# Mutating an antibody against an ArnR1-like winged helix-turn-helix domain

A tyrosine juts from one helix of this ArnR1-like winged helix-turn-helix domain-containing protein, and the starting antibody Fv gathered its heavy-chain loops around the ring. The structures and binding effects described here are plausible, but they were computed rather than measured.

Target: MVLVKHYRSRIRIYFEILETIRLEGRAPPTHILYRANLSHERLQRYLAELKQVGAIEELVEDGRRWYRLTAKGANLLAALRRVIEFMEALGLPC

Starting Fv: VH: EVQLVESGGGLVQPGGSLRLSCAASGFTFSDFLYHWVRQSPGKGLEWVARILVRISETRYADSVKGRFTISADTSKNTAYLQMNSLRAEDTAIYYCSRPDKKTGSTIAYWGQGTLVTVSS VL: DIQMTQSPILLSASVGDRVTITCRASQDDEIEVAWYQQRTNGSPRLLIYSNDKLQSGVPSRFSGSRSGTDFTLTISSLQPEDIADYYCQQNDDFPYTFGAGTKVEIK

A model of the two together, with the target as the first chain:
Amino acid sequence: MVLVKHYRSRIRIYFEILETIRLEGRAPPTHILYRANLSHERLQRYLAELKQVGAIEELVEDGRRWYRLTAKGANLLAALRRVIEFMEALGLPC
Amino acid sequence: EVQLVESGGGLVQPGGSLRLSCAASGFTFSDFLYHWVRQSPGKGLEWVARILVRISETRYADSVKGRFTISADTSKNTAYLQMNSLRAEDTAIYYCSRPDKKTGSTIAYWGQGTLVTVSS
Amino acid sequence: DIQMTQSPILLSASVGDRVTITCRASQDDEIEVAWYQQRTNGSPRLLIYSNDKLQSGVPSRFSGSRSGTDFTLTISSLQPEDIADYYCQQNDDFPYTFGAGTKVEIK
Repeated sequence: MVLVKHYRSRIRIYFEILETIRLEGRAPPTHILYRANLSHERLQRYLAELKQVGAIEELVEDGRRWYRLTAKGANLLAALRRVIEFMEALGLPC
Repeated sequence: EVQLVESGGGLVQPGGSLRLSCAASGFTFSDFLYHWVRQSPGKGLEWVARILVRISETRYADSVKGRFTISADTSKNTAYLQMNSLRAEDTAIYYCSRPDKKTGSTIAYWGQGTLVTVSS
Repeated sequence: DIQMTQSPILLSASVGDRVTITCRASQDDEIEVAWYQQRTNGSPRLLIYSNDKLQSGVPSRFSGSRSGTDFTLTISSLQPEDIADYYCQQNDDFPYTFGAGTKVEIK
């Protein structure tokens, strides 16, 4: 069976959100939105999902929102990276 | 007033190089990401590259990867596109663009464009 | 790559007509589309973002909608100043891709 390359998966979107937060230590929602290439509505949905499972924490300082990784979030990011790298090495869409 | 002003286009031979500039004003330069999008009669509108200035993260279309480099100089509020190993198919009007705060990642502002002609 | 198939290529209509332009995306359950206007010798101008949100300063006669993988730009009452090329664009995944364009003219 030949797999056709596809547009970005949910796995890749979660990876890009978590990686942005890792790179910055903690990230404002606008940096996450731009790197993950999202609308405001899609960003809020993904952030809510990641908060619900305990992968990220929301911080509020001076009326500004920030996000940081939890230990679970760092582990999830590492797992997603391995899956994506493996899929890409095989030429499979992800 | 948001302004993006492209410059640096011109006539160049295949294999040559050009550097395009996008001078930005009317907003905080490092708050946004910037795109280059080109337009030609043969291919229409084609996304070329983007840079997320704060973290210097770049992405490229496959057709230009390895030949073009997008960069930014925050001290000059300017984004750049270094174009090397130019080919006839790179002939296009090149636009600098960025999203607006309200539009999320959707491109909202475009410069006037600068023409690049690659011809022997 | 996500392909955007835009139709029609040429649209002739009278002032006051309701005009629709359609883009079909390759299959995706989360794709969002923007619509741009480009007048002769002009740069693209954002009309609609996130499928159906009107950009500031754009007349309310412009609207956008989605039905499955079909995305539509509607001009409820065509005006002479709406003579332009119109493009759809997805910016969900790289590379960003545009429709081939629709030329709108007054007959």

Antibody residues carry H: or L: for the heavy or light chain, target residues have no prefix, and numbering is sequential along each chain. Each variant was built from and compared with the template, the best design up to that point.

The tyrosine, Tyr34, lay against H:Phe32, H:Leu33, H:Leu52 and H:Pro99. In the neighboring target loop, Asn37 and Leu38 met CDR-H3, and Asn37 also met CDR-L3. Acidic light-chain residues faced Arg10, Arg42 and Arg45.

## H:Phe32→Tyr

This variant was level with the template in silico and was not kept. Both rings rested against Tyr34 from CDR-H1, and the added hydroxyl found no partner on the target. An unfavorable approach between L:Glu32 and Glu41 disappeared, without evident benefit.

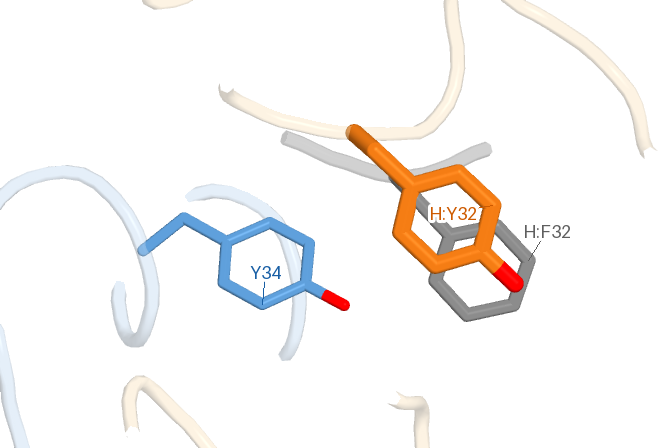
H:Phe32→Tyr beside Tyr34, with the old side chain gray, the new one orange and the target blue. Here and below, any dashes link polar atoms that lie close in one sampled model; the text goes by what most predictions agree on, which may be fewer bonds.

## H:Ser105→Thr

Threonine underperformed in silico, so serine stayed. From CDR-H3, the serine had hydrogen-bonded to the backbone of Leu33 and Leu38, while its own backbone paired with that of Leu38. Threonine touched Leu33, Tyr34 and Asn37 but made none of those bonds. Its extra methyl group probably kept it from nestling close enough to the target's main chain.

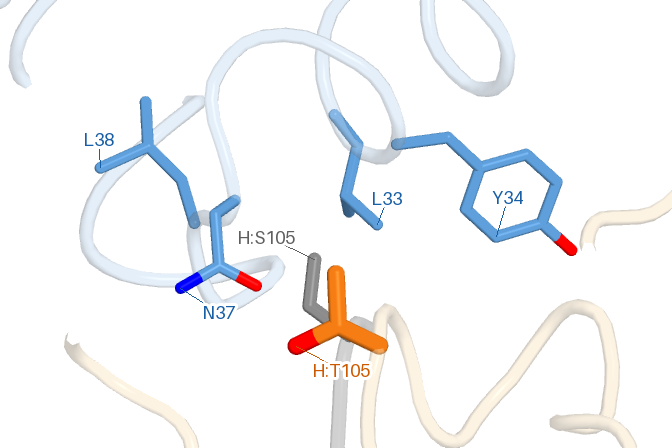
H:Ser105→Thr among Leu33, Tyr34, Asn37 and Leu38.

## L:Asp28→Ser

The computed outcome was essentially unchanged, and the template stood. Neither residue at this CDR-L1 position held a steady contact with the target. L:Asp92 gained a salt bridge to Arg8, but that brought no overall advantage.

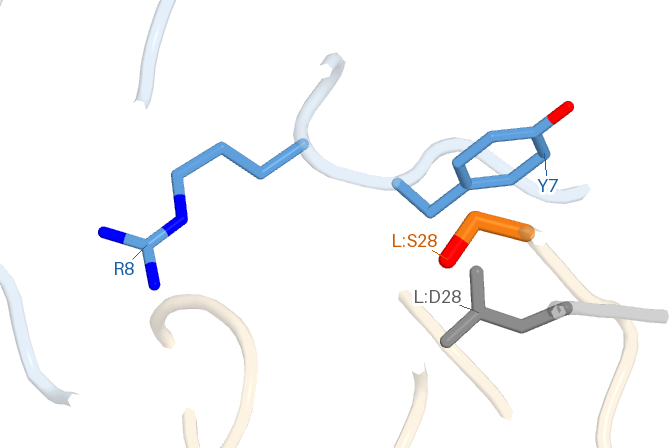
L:Asp28→Ser, shown with Tyr7 and Arg8.

## H:Leu33→Tyr and H:Gly104→His

Together, these mutations underperformed badly in silico and were discarded. H:Leu33 had leaned on Tyr34, and H:Gly104 in CDR-H3 had only grazed Leu33, Tyr34, Leu38 and His40. With both enlarged, the antibody could no longer be placed reliably on the target. Crowding is a reasonable guess, although neither mutation can be blamed individually.

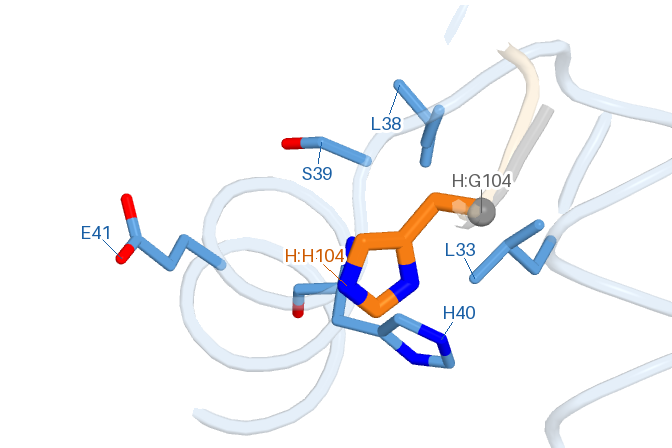
H:Gly104→His near Leu33, Leu38, Ser39, His40 and Glu41, with the variant superimposed on the template's pose.

## L:Glu30→Asp

In silico, this variant matched the template, which was retained. The CDR-L1 glutamate had formed salt bridges with Arg10, Arg42 and Arg45 and a hydrogen bond with Tyr46. Aspartate, one carbon shorter, merely brushed Arg42. The contacts do not explain why so large a loss cost so little, though exposed salt bridges often contribute less than their appearance suggests.

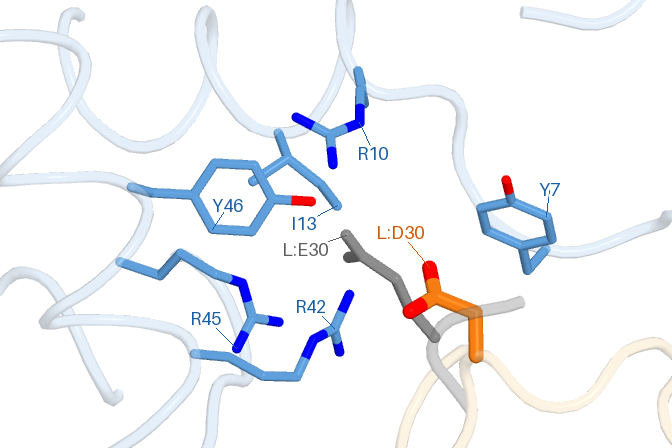
L:Glu30→Asp with Tyr7, Arg10, Ile13, Arg42, Arg45 and Tyr46.

## L:Asn91→Tyr

The tyrosine variant underperformed in silico and was dropped. This CDR-L3 position hydrogen-bonded to Asn37 through its backbone both before and after, so the ring added no contact of its own. Elsewhere, H:Ile55 reached Leu23 and L:Asp29 reached Tyr7. These contacts leave the decline unexplained.

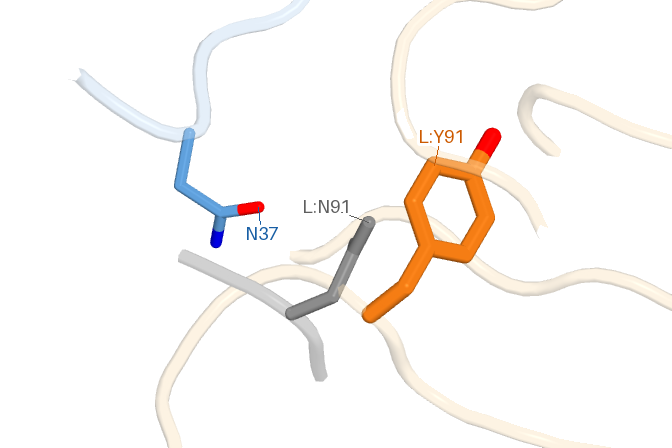
L:Asn91→Tyr next to Asn37.

## L:Ser50→Arg

With arginine in CDR-L2, the design underperformed in silico, and the template remained. Serine had scarcely reached Ser39, whereas arginine lay against His40 and hydrogen-bonded to it. L:Glu32 and H:Ile55 also gained contacts.

However, H:Phe32 left Tyr34, H:Lys101 lost its backbone bond to His40, and H:Ser105 lost its bond to Leu33. The long side chain seems to have won its contacts by shifting the antibody at the heavy chain's expense.

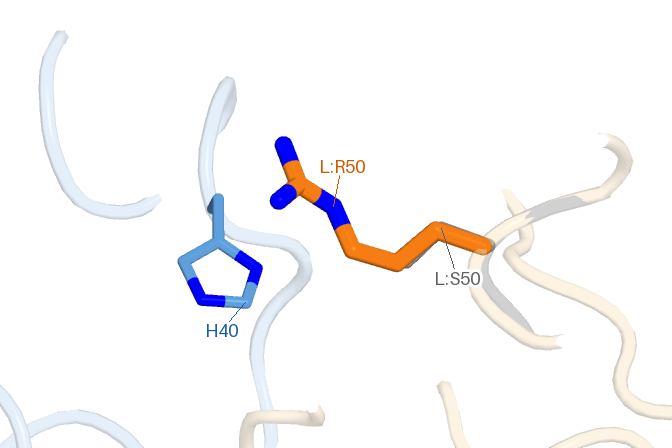
L:Ser50→Arg at His40, with the template superimposed on the new pose.

## H:Ile55→Tyr

This variant outperformed the template in silico and replaced it. Isoleucine in CDR-H2 had touched only Glu24. Tyrosine spread across Leu23, Glu24 and Arg35 and hydrogen-bonded to Glu24, while H:Glu57 gave up its close packing with Arg35 but kept the salt bridge. A ring tipped with a hydroxyl probably suits this mixed patch, covering nonpolar carbon while offering the carboxylate a partner.

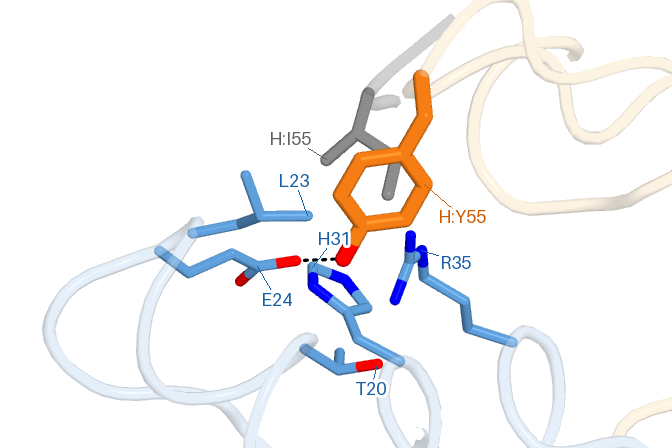
H:Ile55→Tyr with Thr20, Leu23, Glu24, His31 and Arg35.

## H:Phe32→Tyr alongside H:Tyr55

On the new template, this mutation again made no appreciable difference in silico and was left out. The ring still met Tyr34, and L:Gln27 lost a contact with Tyr7. In both backgrounds, the hydroxyl appeared dispensable.

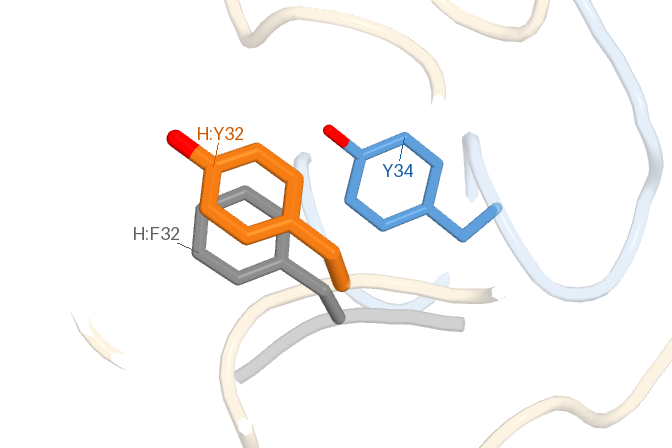
H:Phe32→Tyr against Tyr34.

## L:Tyr96→Trp

Tryptophan performed about as well as tyrosine in silico, so the template was unchanged. The CDR-L3 tyrosine had both pressed against Asn37 and hydrogen-bonded to it, whereas tryptophan kept only the packing. Either the bond mattered little or the broader ring made up for it.

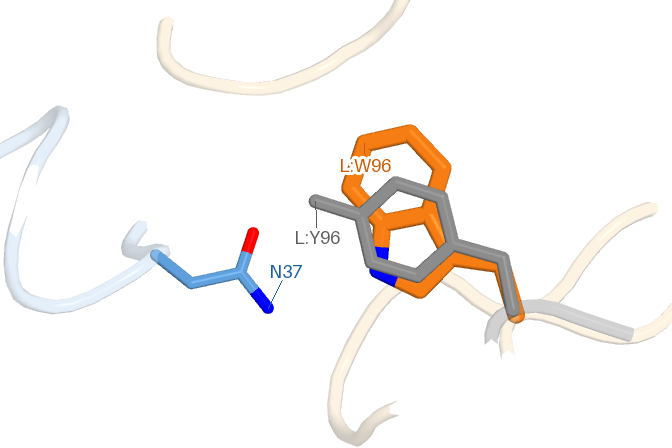
L:Tyr96→Trp beside Asn37.

## L:Glu32→Leu

Leucine underperformed by a wide margin in silico and was rejected. The CDR-L1 glutamate had sat close to the like-charged Glu41, but it had also hydrogen-bonded to Ser39 and lain along Arg42. Without it, no dependable binding pose emerged. A greasy side chain cannot accept a hydrogen bond, and these polar surroundings probably needed one more than they needed relief from repulsion.

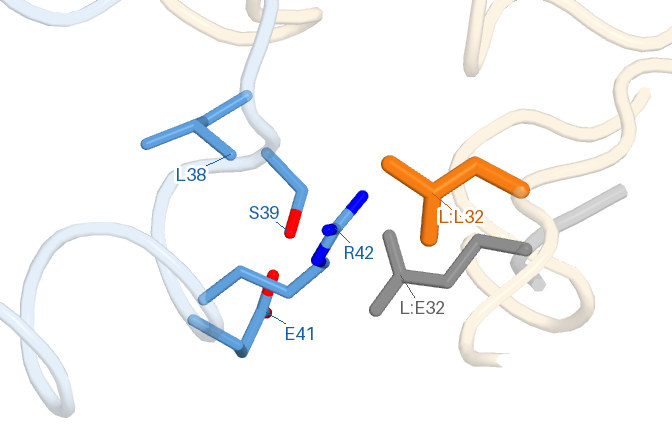
L:Glu32→Leu near Leu38, Ser39, Glu41 and Arg42.

## H:Glu57→Tyr

This CDR-H2 mutation underperformed in silico and was not adopted. Glutamate had formed a salt bridge with Arg35, while tyrosine made only glancing contact with Glu16. H:Tyr55 also came away from Arg35, and a new bond from H:Arg50 to Asn37 did not compensate. The negative charge may have held Arg35 where the neighboring ring could cover it.

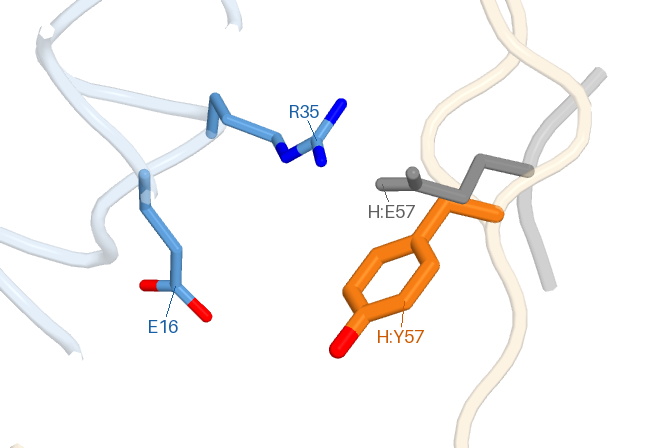
H:Glu57→Tyr with Glu16 and Arg35.

## H:Lys101→Phe and L:Asp92→Val

The pair outperformed the template in silico, and both mutations were carried forward. In CDR-H3, phenylalanine preserved the backbone bond to His40 and added its ring to the group around Tyr34. In CDR-L3, valine kept the backbone bonds to Arg8 and Asn37 but gave up the salt bridge to Arg42.

H:Asp100 also gained a backbone bond to Tyr34, and H:Glu57 settled back against Arg35, while H:Ser105 lost its bond to Leu33. Fuller burial of Tyr34 is an attractive explanation, but neither mutation was tested alone.

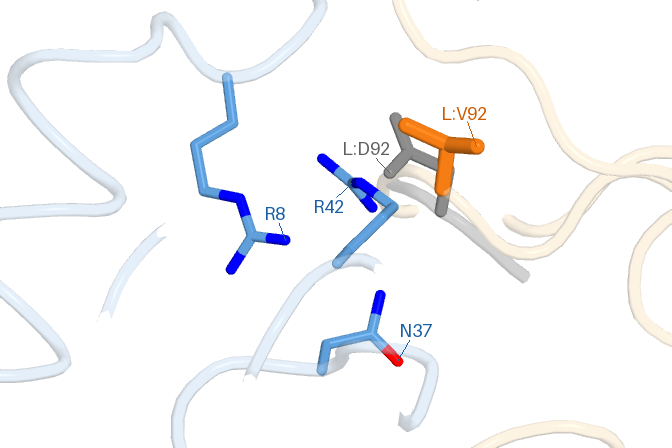
L:Asp92→Val with Arg8, Asn37 and Arg42.

## H:Leu33→Pro

Proline outperformed leucine in silico, and this variant became the template. Both residues contacted Tyr34, and the only other change was the loss of the backbone bond from L:Val92 to Asn37, so the contacts do not account for the gain. Proline's compact ring may have stiffened CDR-H1 or fitted the space more neatly.

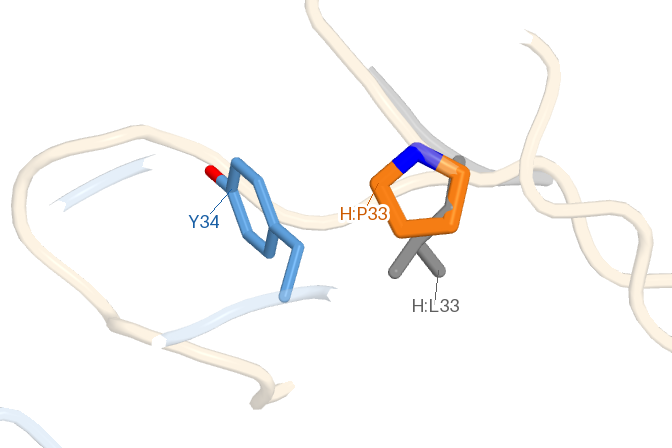
H:Leu33→Pro against Tyr34.

## H:Ser105→Asp

Aspartate underperformed severely in silico, and serine was retained. The bonds to Leu38 and the contact with Asn37 vanished, leaving only a faint touch on Leu33 and Tyr34. H:Phe101 gained Thr30 but lost its bond to His40, and CDR-L1 lost contacts with Arg10 and Tyr46. Like threonine, aspartate was probably too large here, and it would also have put a charge near backbone oxygens.

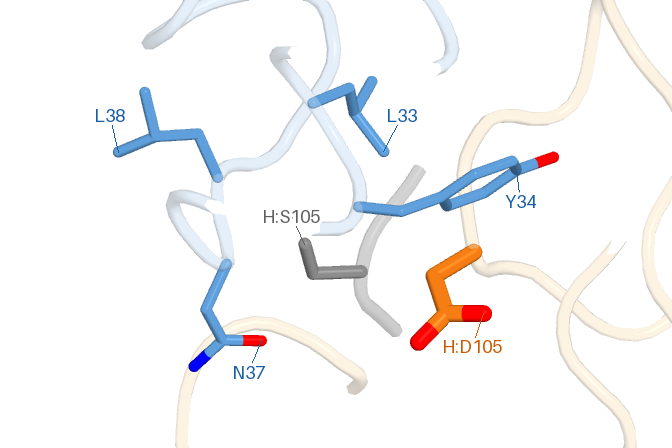
H:Ser105→Asp among Leu33, Tyr34, Asn37 and Leu38.

## The resulting design

The best design carried H:Leu33→Pro, H:Ile55→Tyr, H:Lys101→Phe and L:Asp92→Val. It far outperformed the starting Fv in silico, with a confidently predicted interface.

Final Fv: VH: EVQLVESGGGLVQPGGSLRLSCAASGFTFSDFPYHWVRQSPGKGLEWVARILVRYSETRYADSVKGRFTISADTSKNTAYLQMNSLRAEDTAIYYCSRPDFKTGSTIAYWGQGTLVTVSS VL: DIQMTQSPILLSASVGDRVTITCRASQDDEIEVAWYQQRTNGSPRLLIYSNDKLQSGVPSRFSGSRSGTDFTLTISSLQPEDIADYYCQQNVDFPYTFGAGTKVEIK

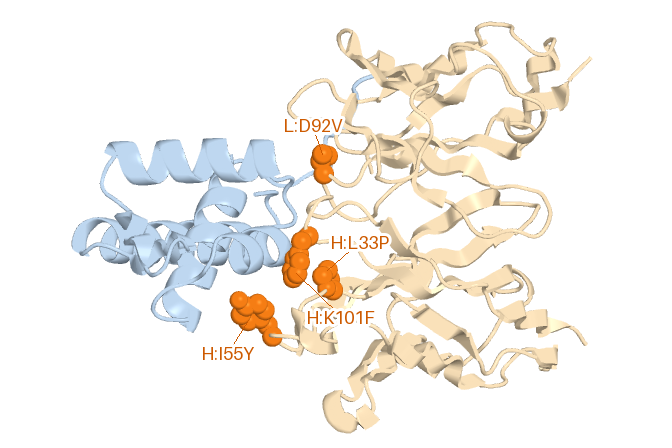
The final complex, with the target pale blue, the antibody pale orange and the mutated side chains as orange spheres.

## What this target wants from a binder

The predictions favor surrounding Tyr34 with nonpolar side chains: an aromatic ring at H:32, compact proline at H:33 and phenylalanine at H:101, the last supported only in combination with L:Val92. They also favor tyrosine at H:55 across Leu23, Glu24 and Arg35, with glutamate at H:57 to pair with that arginine.

Along the stretch from Asn37 to Ser39, the modelled preference is for precise polar contacts, with serine at H:105 against the Leu38 backbone and glutamate at L:32 for Ser39. Either tyrosine or tryptophan at L:96 can cover Asn37, and the salt bridges from L:30 appear less important than they look.

The changes predicted to hurt are a larger residue at H:105, leucine at L:32, loss of the acid at H:57, and added bulk at L:50, at L:91, or at H:33 and H:104 together.